The target is a DUF1642 domain-containing protein from Streptococcus.

Target sequence: MNKQEAIKRIEAMSFRDKTFKEIKAGVAKIISQIDQPQKVEVPAFIDSYIRYAKAEGMSLFIAMDNAQNKESEWIIKNEDIFTRAWLFGYQVEKERLYTVEVPSITDGMNMLHHSDNDWYFDEDINNSTSGDSRYHTKFDIEQAGFGWVFDCSGVKIVEVE

Starting binder: NDEDEEEEEEMERMLKKAAGFIILFGDNPEAREFLEELMEFNFAGHPEALELMWDLLAIAASQ

Predicted complex (target, then binder):
């Protein structure tokens, strides 16, 4: 609820024959239900960088200047969002994950897997001992040269929940 | 009696008004000193009401 709705709910309450403890509980509940200012969203790798930079004791200016590689590129393009995230907090963008299956491969090894720099077909299960995963971002699939799977009728793409 | 009821209604009105200020401004650290002064002025002589207002302000500030 917004602040004006919260005030209306307070005005509608009766404090008659209530202890201060009871009044506190009722009013605190209403305050806790007020919508927070919407926090900006940042990618997971920016979340990691902000946590690292704050742990190192960097100021906002030093954190922006210290950034390298993809962090630097993102911050330069999103300077206002980074500043708001640093000063006022943020939410991490949920990264959509996909599985890529080729149903016509009938031997049960028809799921696209990735481990380090290798892409291969394997079973419908992650191999936990090798850093292997069948869950991929759209970006990783496209960077690997597999972007065509999203428009291919012979490939089954499923978004992971 | 009528006098006790009038005092209760006045306290309820004062508490609701103060809660409104806490809702509007309690999440703004620049307003903290103003809110503290306002509550001390309005609830002088009412330590339980003042404690309630401090607790509510702390909740609002942590949002």
């Amino acid at each position: 609820m917004n602040k004006q709705e919260a005030i209306k709910r307070i005005e509608a309450m009766s404090f008659r024959d209530k202890t201060f403890k009871e009044i506190k509980a009722g009013v605190a509940k209403i305050i806790s239900q007020i919508d927070q200012p919407q926090k900006v969203e940042v990618p997971a790798f920016i979340d990691s960088y902000i946590r690292y930079a704050k742990a190192e004791g960097m100021s906002l200016f030093i954190a922006m200047d210290n950034a390298q590689n993809k962090e630097s590129e993102w911050i330069i393009k999103n300077e206002d969002i980074f500043t708001r995230a640093w000063l006022f907090g943020y939410q991490v963008e949920k990264e959509r994950l996909y599985t890529v299956e080729v149903p016509s491969i009938t031997d049960g090894m028809n799921m696209l897997h990735h481990s380090d720099n290798d892409w291969y077909f394997d079973e419908d299960i992650n191999n936990s001992t090798s850093g292997d995963s069948r869950y991929h971002t759209k970006f990783d699939i496209e960077q690997a040269g597999f972007g065509w799977v999203f428009d291919c009728s012979g490939v089954k793409i499923v978004e992971v929940e | 009696n009528d006098e006790d009821e009038e005092e209760e209604e006045e306290m309820e009105r004062m508490l609701k008004k103060a809660a409104g200020f806490i809702i509007l401004f309690g999440d703004n650290p620049e307003a903290r000193e103003f809110l503290e002064e306002l509550m001390e002025f309005n609830f002088a002589g009412h330590p339980e009401a003042l404690e309630l207002m401090w607790d509510l302000l702390a909740i609002a500030a942590s949002q």

All structures and changes in binding described here come from computer prediction, not from lab measurement.

Round 1 makes three edits to the binder: I to L at position 22, L to Y at 56 and A to V at 60. Predicted affinity falls sharply. In the starting design, L56 rests against the target's V27, A28 and I31, while I22 and A60 just graze I31. The variant cannot be placed reliably on the target. Larger side chains may crowd this hydrophobic patch, but no single edit can be blamed.

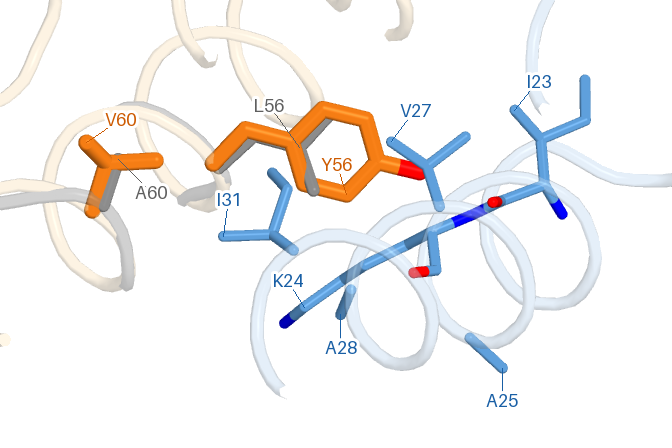
L to Y at 56 and A to V at 60, overlaid on the earlier pose near target V27, A28 and I31, with old side chains gray, new ones orange and target residues blue. Each close-up shows one of several predicted models, with close polar atoms joined by dashes; the description keeps to bonds found in a majority of the models.

Round 2 changes L to K at position 24, L to V at 52 and D to N at 55, and is expected to hurt badly. The binder's L24 lies against target I7, L52 covers target F20, I23 and K24, and D55 forms a salt bridge with that same lysine. No dependable pose emerges, plausibly because the edits disturb two hydrophobic contacts and a charge pair at once.

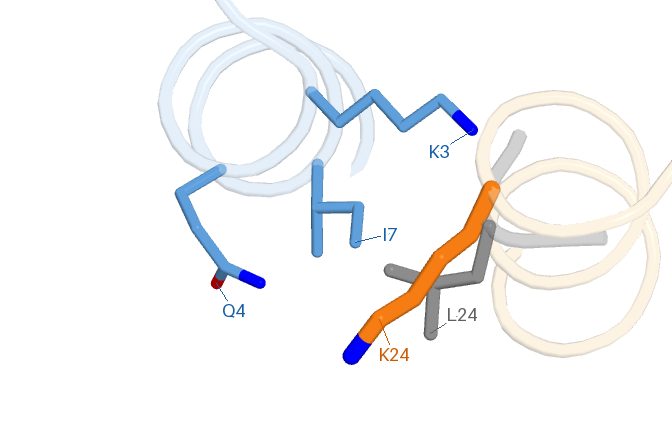
L to K at 24, overlaid on the earlier pose beside target K3, Q4 and I7.

In round 3, the edits are L to Q at position 15, D to H at 27 and I to F at 59. Predicted affinity drops steeply. The binder's L15 meets the target's F15 and F20, D27 pairs with target K3, and I59 brushes target A28 and I31. The variant's placement is uncertain, though a polar glutamine facing aromatic rings and the loss of an acid could both be costly.

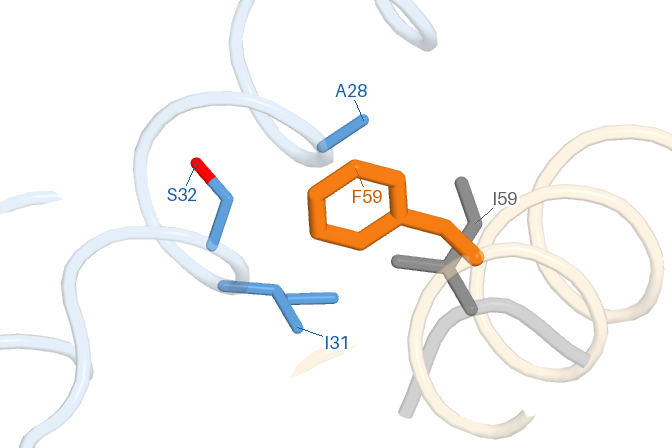
I to F at 59, overlaid on the earlier pose near target A28, I31 and S32.

Round 4 tries E to L at position 5, and predicted affinity holds about steady. The glutamate's salt bridge with target R16 gives way to a faint leucine contact, so that pair seems dispensable. The starting design remains the current lead.

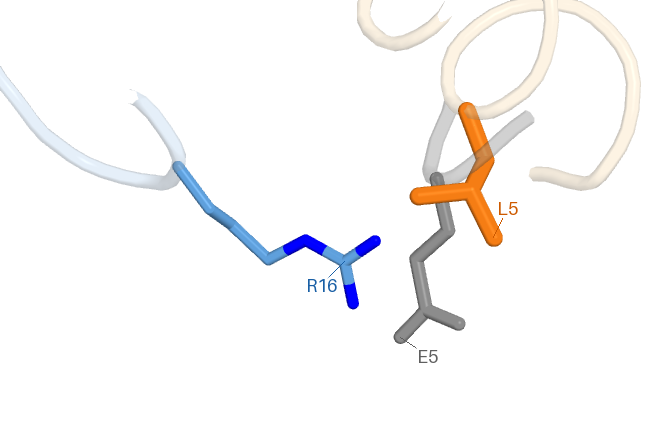
E to L at 5, next to target R16.

Round 5, I to Y at position 23, is expected to hurt a great deal. The binder's I23 nestles among target K3, A6, I7, I10 and I34. With tyrosine there is no trustworthy pose, which suggests that this largely hydrophobic pocket is particular about shape and has little room for a long ring with a polar tip.

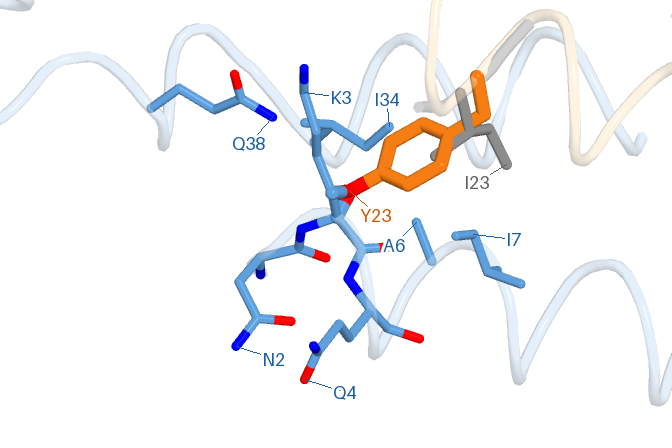
I to Y at 23, with target K3, A6, I7 and I34 among the residues drawn.

Round 6 combines E to R at position 12, A to Y at 19 and A to M at 49. Predicted affinity falls a long way. The binder's E12 lies against target F15 and hydrogen-bonds to its backbone, A19 lightly contacts target I10 and V27, and A49 meets target F20. The new complex is too uncertain to read, but all three replacements are larger, so crowding is possible.

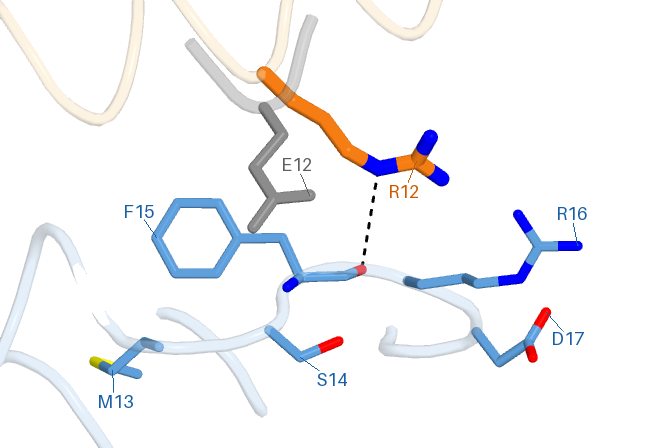
E to R at 12, beside the target loop from M13 to D17.

For round 7, the binder takes L to V at position 24, L to K at 52 and L to Q at 56. This is expected to hurt severely. These leucines cover target I7, F20 and V27, among others, and the variant finds no convincing fit. Charged or polar groups at 52 and 56 are probably poor partners for such oily surfaces.

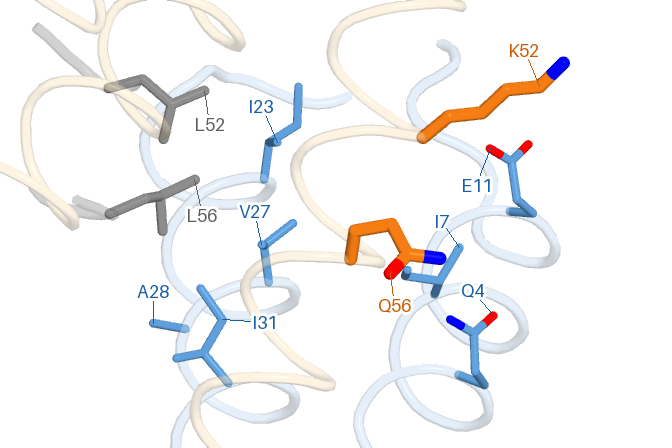
L to Q at 56 and L to K at 52, overlaid on the earlier pose with target I23, V27, A28 and I31 among the residues drawn.

Round 8 brings E to F at position 5, E to R at 8 and K to S at 16. Predicted affinity falls. In the current lead, E5 pairs with target R16, and E8 sits near the like-charged target D17. The binder's K16 stretches across target I10, E11 and F15 and hydrogen-bonds to the backbone of E11 and M13. The variant's pose is unreliable, but serine is probably too short to do the lysine's job.

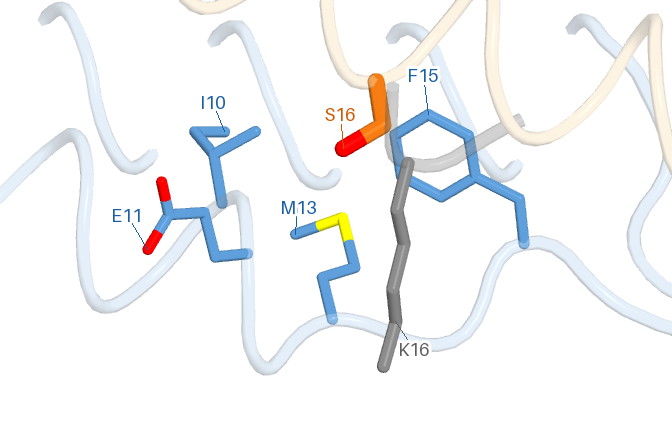
K to S at 16, near target I10, E11, M13 and F15.

With K to R at position 17 in round 9, predicted affinity is essentially unchanged. Neither side chain keeps a lasting contact with the target, and the edit is not kept.

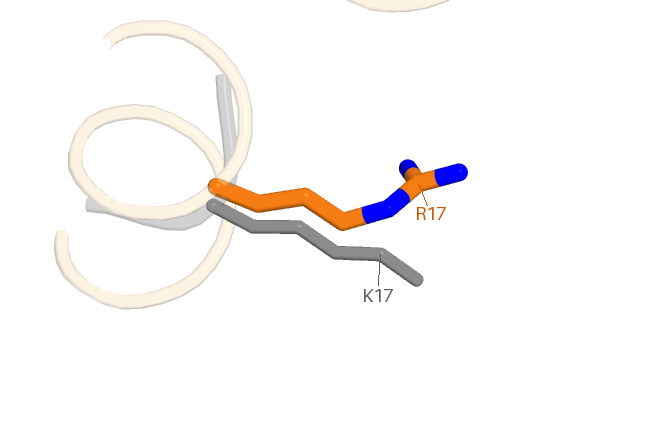
K to R at 17, with no target residue close enough to draw.

Round 10, N to G at position 1, is expected to make little difference. This end of the binder has no stable hold on the target either way, and the starting design is still the current lead.

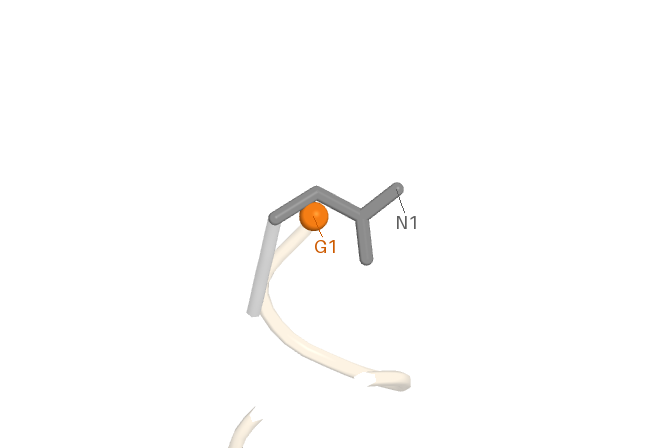
N to G at 1, with the old binder overlaid on the new pose and no target residue in range.

Round 11 changes E to F at position 12, I to E at 23 and L to I at 24. Predicted affinity plunges. Phenylalanine lacks the carboxylate that can bond to the backbone of target F15, and the other edits alter the pair of residues lying against target I7. No pose is credible, though a charge in the hydrophobic pocket at 23 is a likely liability.

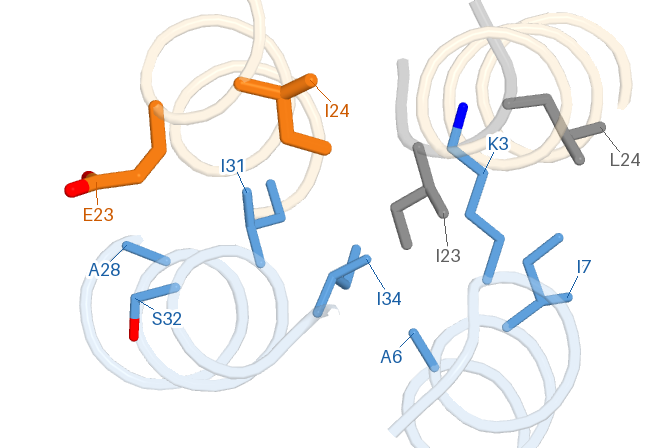
I to E at 23 and L to I at 24, overlaid on the earlier pose near target K3, A6, I7 and I34.

Round 12 tests A to V at position 19, and predicted affinity rises. Where alanine only skims target I10 and V27, valine sits firmly against both. Its two extra methyl groups probably fill a small gap, one that round 6's tyrosine may have overfilled. Elsewhere, the binder's E9 takes over the salt bridge to target R16 from E5, E12 gains contact and a backbone hydrogen bond with R16, and L56 slips off target A28 and I31. This becomes the current lead.

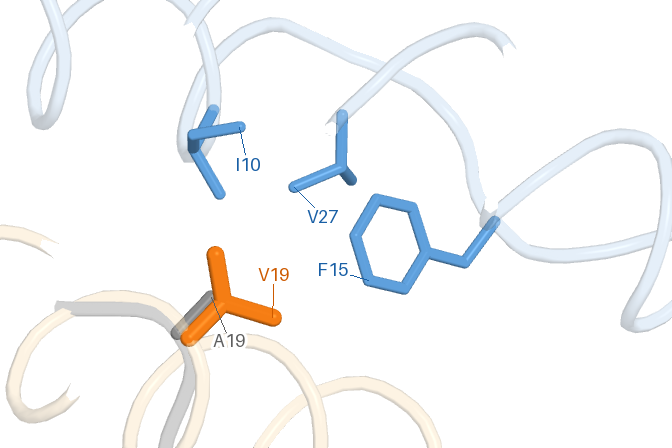
A to V at 19, near target I10, F15 and V27.

Round 13 makes one edit, K to E at position 16, which is expected to hurt badly. The lysine's contacts with target I10 and F15 disappear, along with both backbone hydrogen bonds. Glutamate still touches target E11, but now puts one negative charge beside another. Together with round 8, this suggests that the site needs a long, positive hydrogen-bond donor.

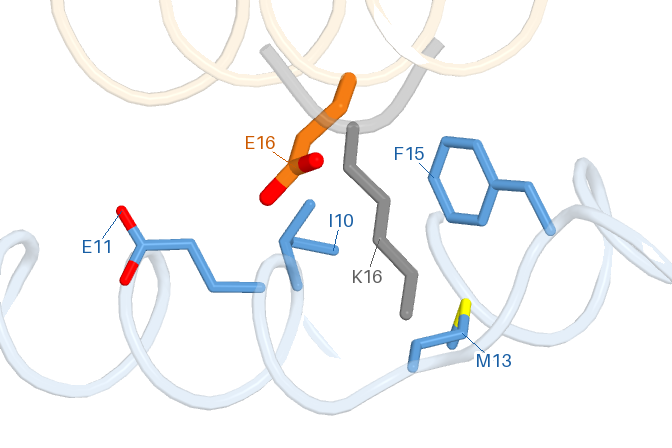
K to E at 16, near target I10, E11, M13 and F15.

Round 14 combines E to R at position 8, G to A at 20 and F to Y at 25. Predicted affinity goes up. Alanine settles against target I7, which glycine hardly reaches, and is also generally better at stabilizing a helix. Position 8 touches target R16 before and after, position 25 stays off the interface, and the binder's E5 regains its salt bridge with R16. The added methyl is an appealing explanation, but it is not tested alone. All three edits join the current lead.

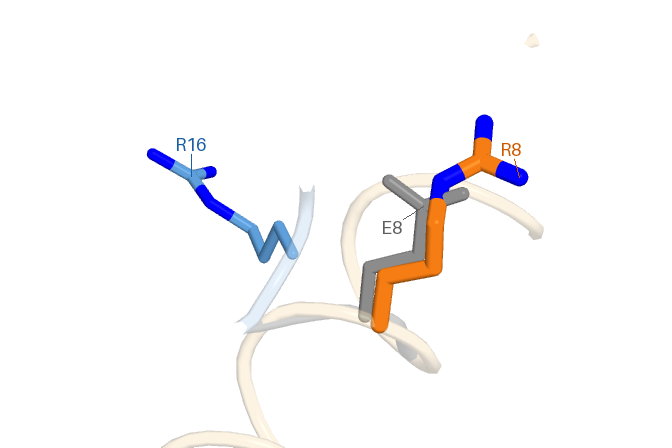
E to R at 8, beside target R16.

In round 15, the edits are E to K at position 5, I to V at 23 and A to N at 49, and predicted affinity falls heavily. Lysine gives up the bridge to target R16, and asparagine keeps only a slight touch on target F20. Valine holds target I7 and I10 and picks up I31, but loses K3, A6 and I34. The binder's K16 also loses side-chain contact with target I10 and E11. An underfilled pocket at 23 may be part of the cost.

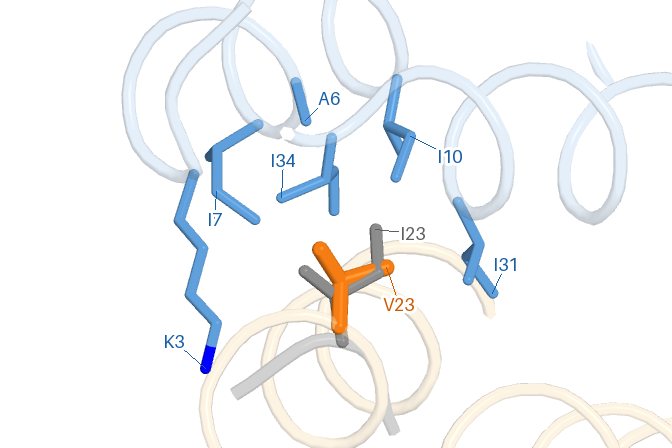
I to V at 23, among target K3, A6, I7, I10, I31 and I34.

Round 16 changes L to I at position 15, A to N at 31 and E to T at 36, and is expected to help. Isoleucine keeps target F15 but lets go of F20, while positions 31 and 36 have no persistent target contact. The binder's I23 gains target I31, yet E9 loses its salt bridge, E12 loses its backbone hydrogen bonds, and R8 sits close to the like-charged target R16. These contacts do not readily explain the gain. The variant becomes the current lead.

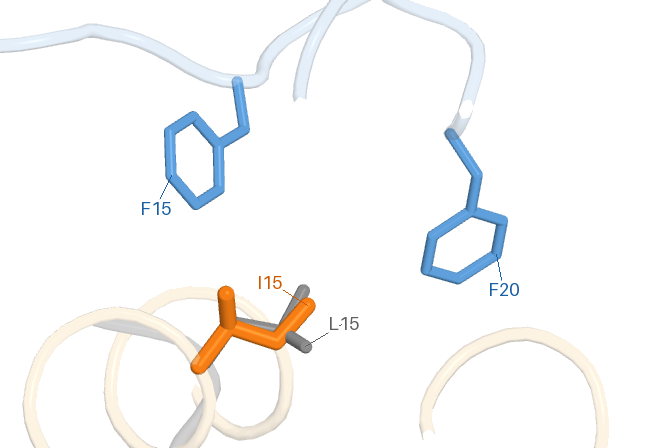
L to I at 15, with the old binder overlaid on the new pose near target F15 and F20.

That design, carrying the edits of rounds 12, 14 and 16, is the best overall. Its interface is modelled with confidence, and its predicted affinity is far above the starting design's.

Final binder: NDEDEEEREEMERMIKKAVAFIILYGDNPENREFLTELMEFNFAGHPEALELMWDLLAIAASQ

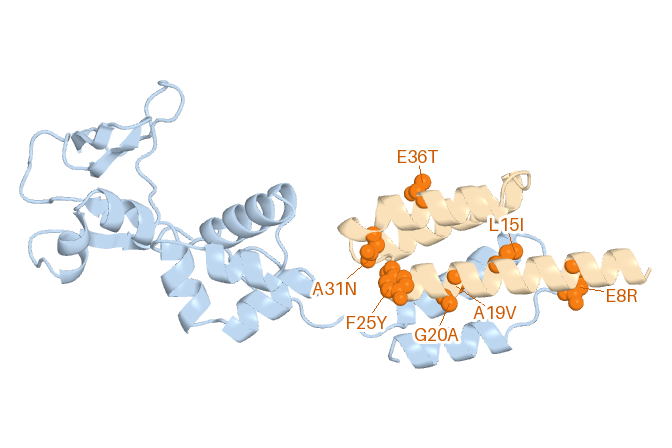
The whole final complex, with the target pale blue, the binder pale orange and side chains that differ from the start as orange spheres.

For this target, the predictions favor closely fitted hydrophobic side chains on the binder's first helix: valine at 19 against target I10 and V27, isoleucine at 23 in the pocket around A6, I7 and I34, and an aliphatic residue at 15 against F15. Alanine at 20 and leucine at 24 cover target I7. On the third helix, A49, L52 and L56 cover target F20 and the V27 and I31 patch, although they are only tested in groups of edits.

Among charged positions, lysine at 16 has the clearest support, reaching the backbone of target E11 and M13. The binder's D27 and D55 pair with target K3 and K24 and seem worth keeping, while the bridge from position 5 looks optional. The predictions argue against an acid at 16 or a bulky ring at 23 and, less directly, against shrinking 23 or putting polar or oversized groups on the hydrophobic face.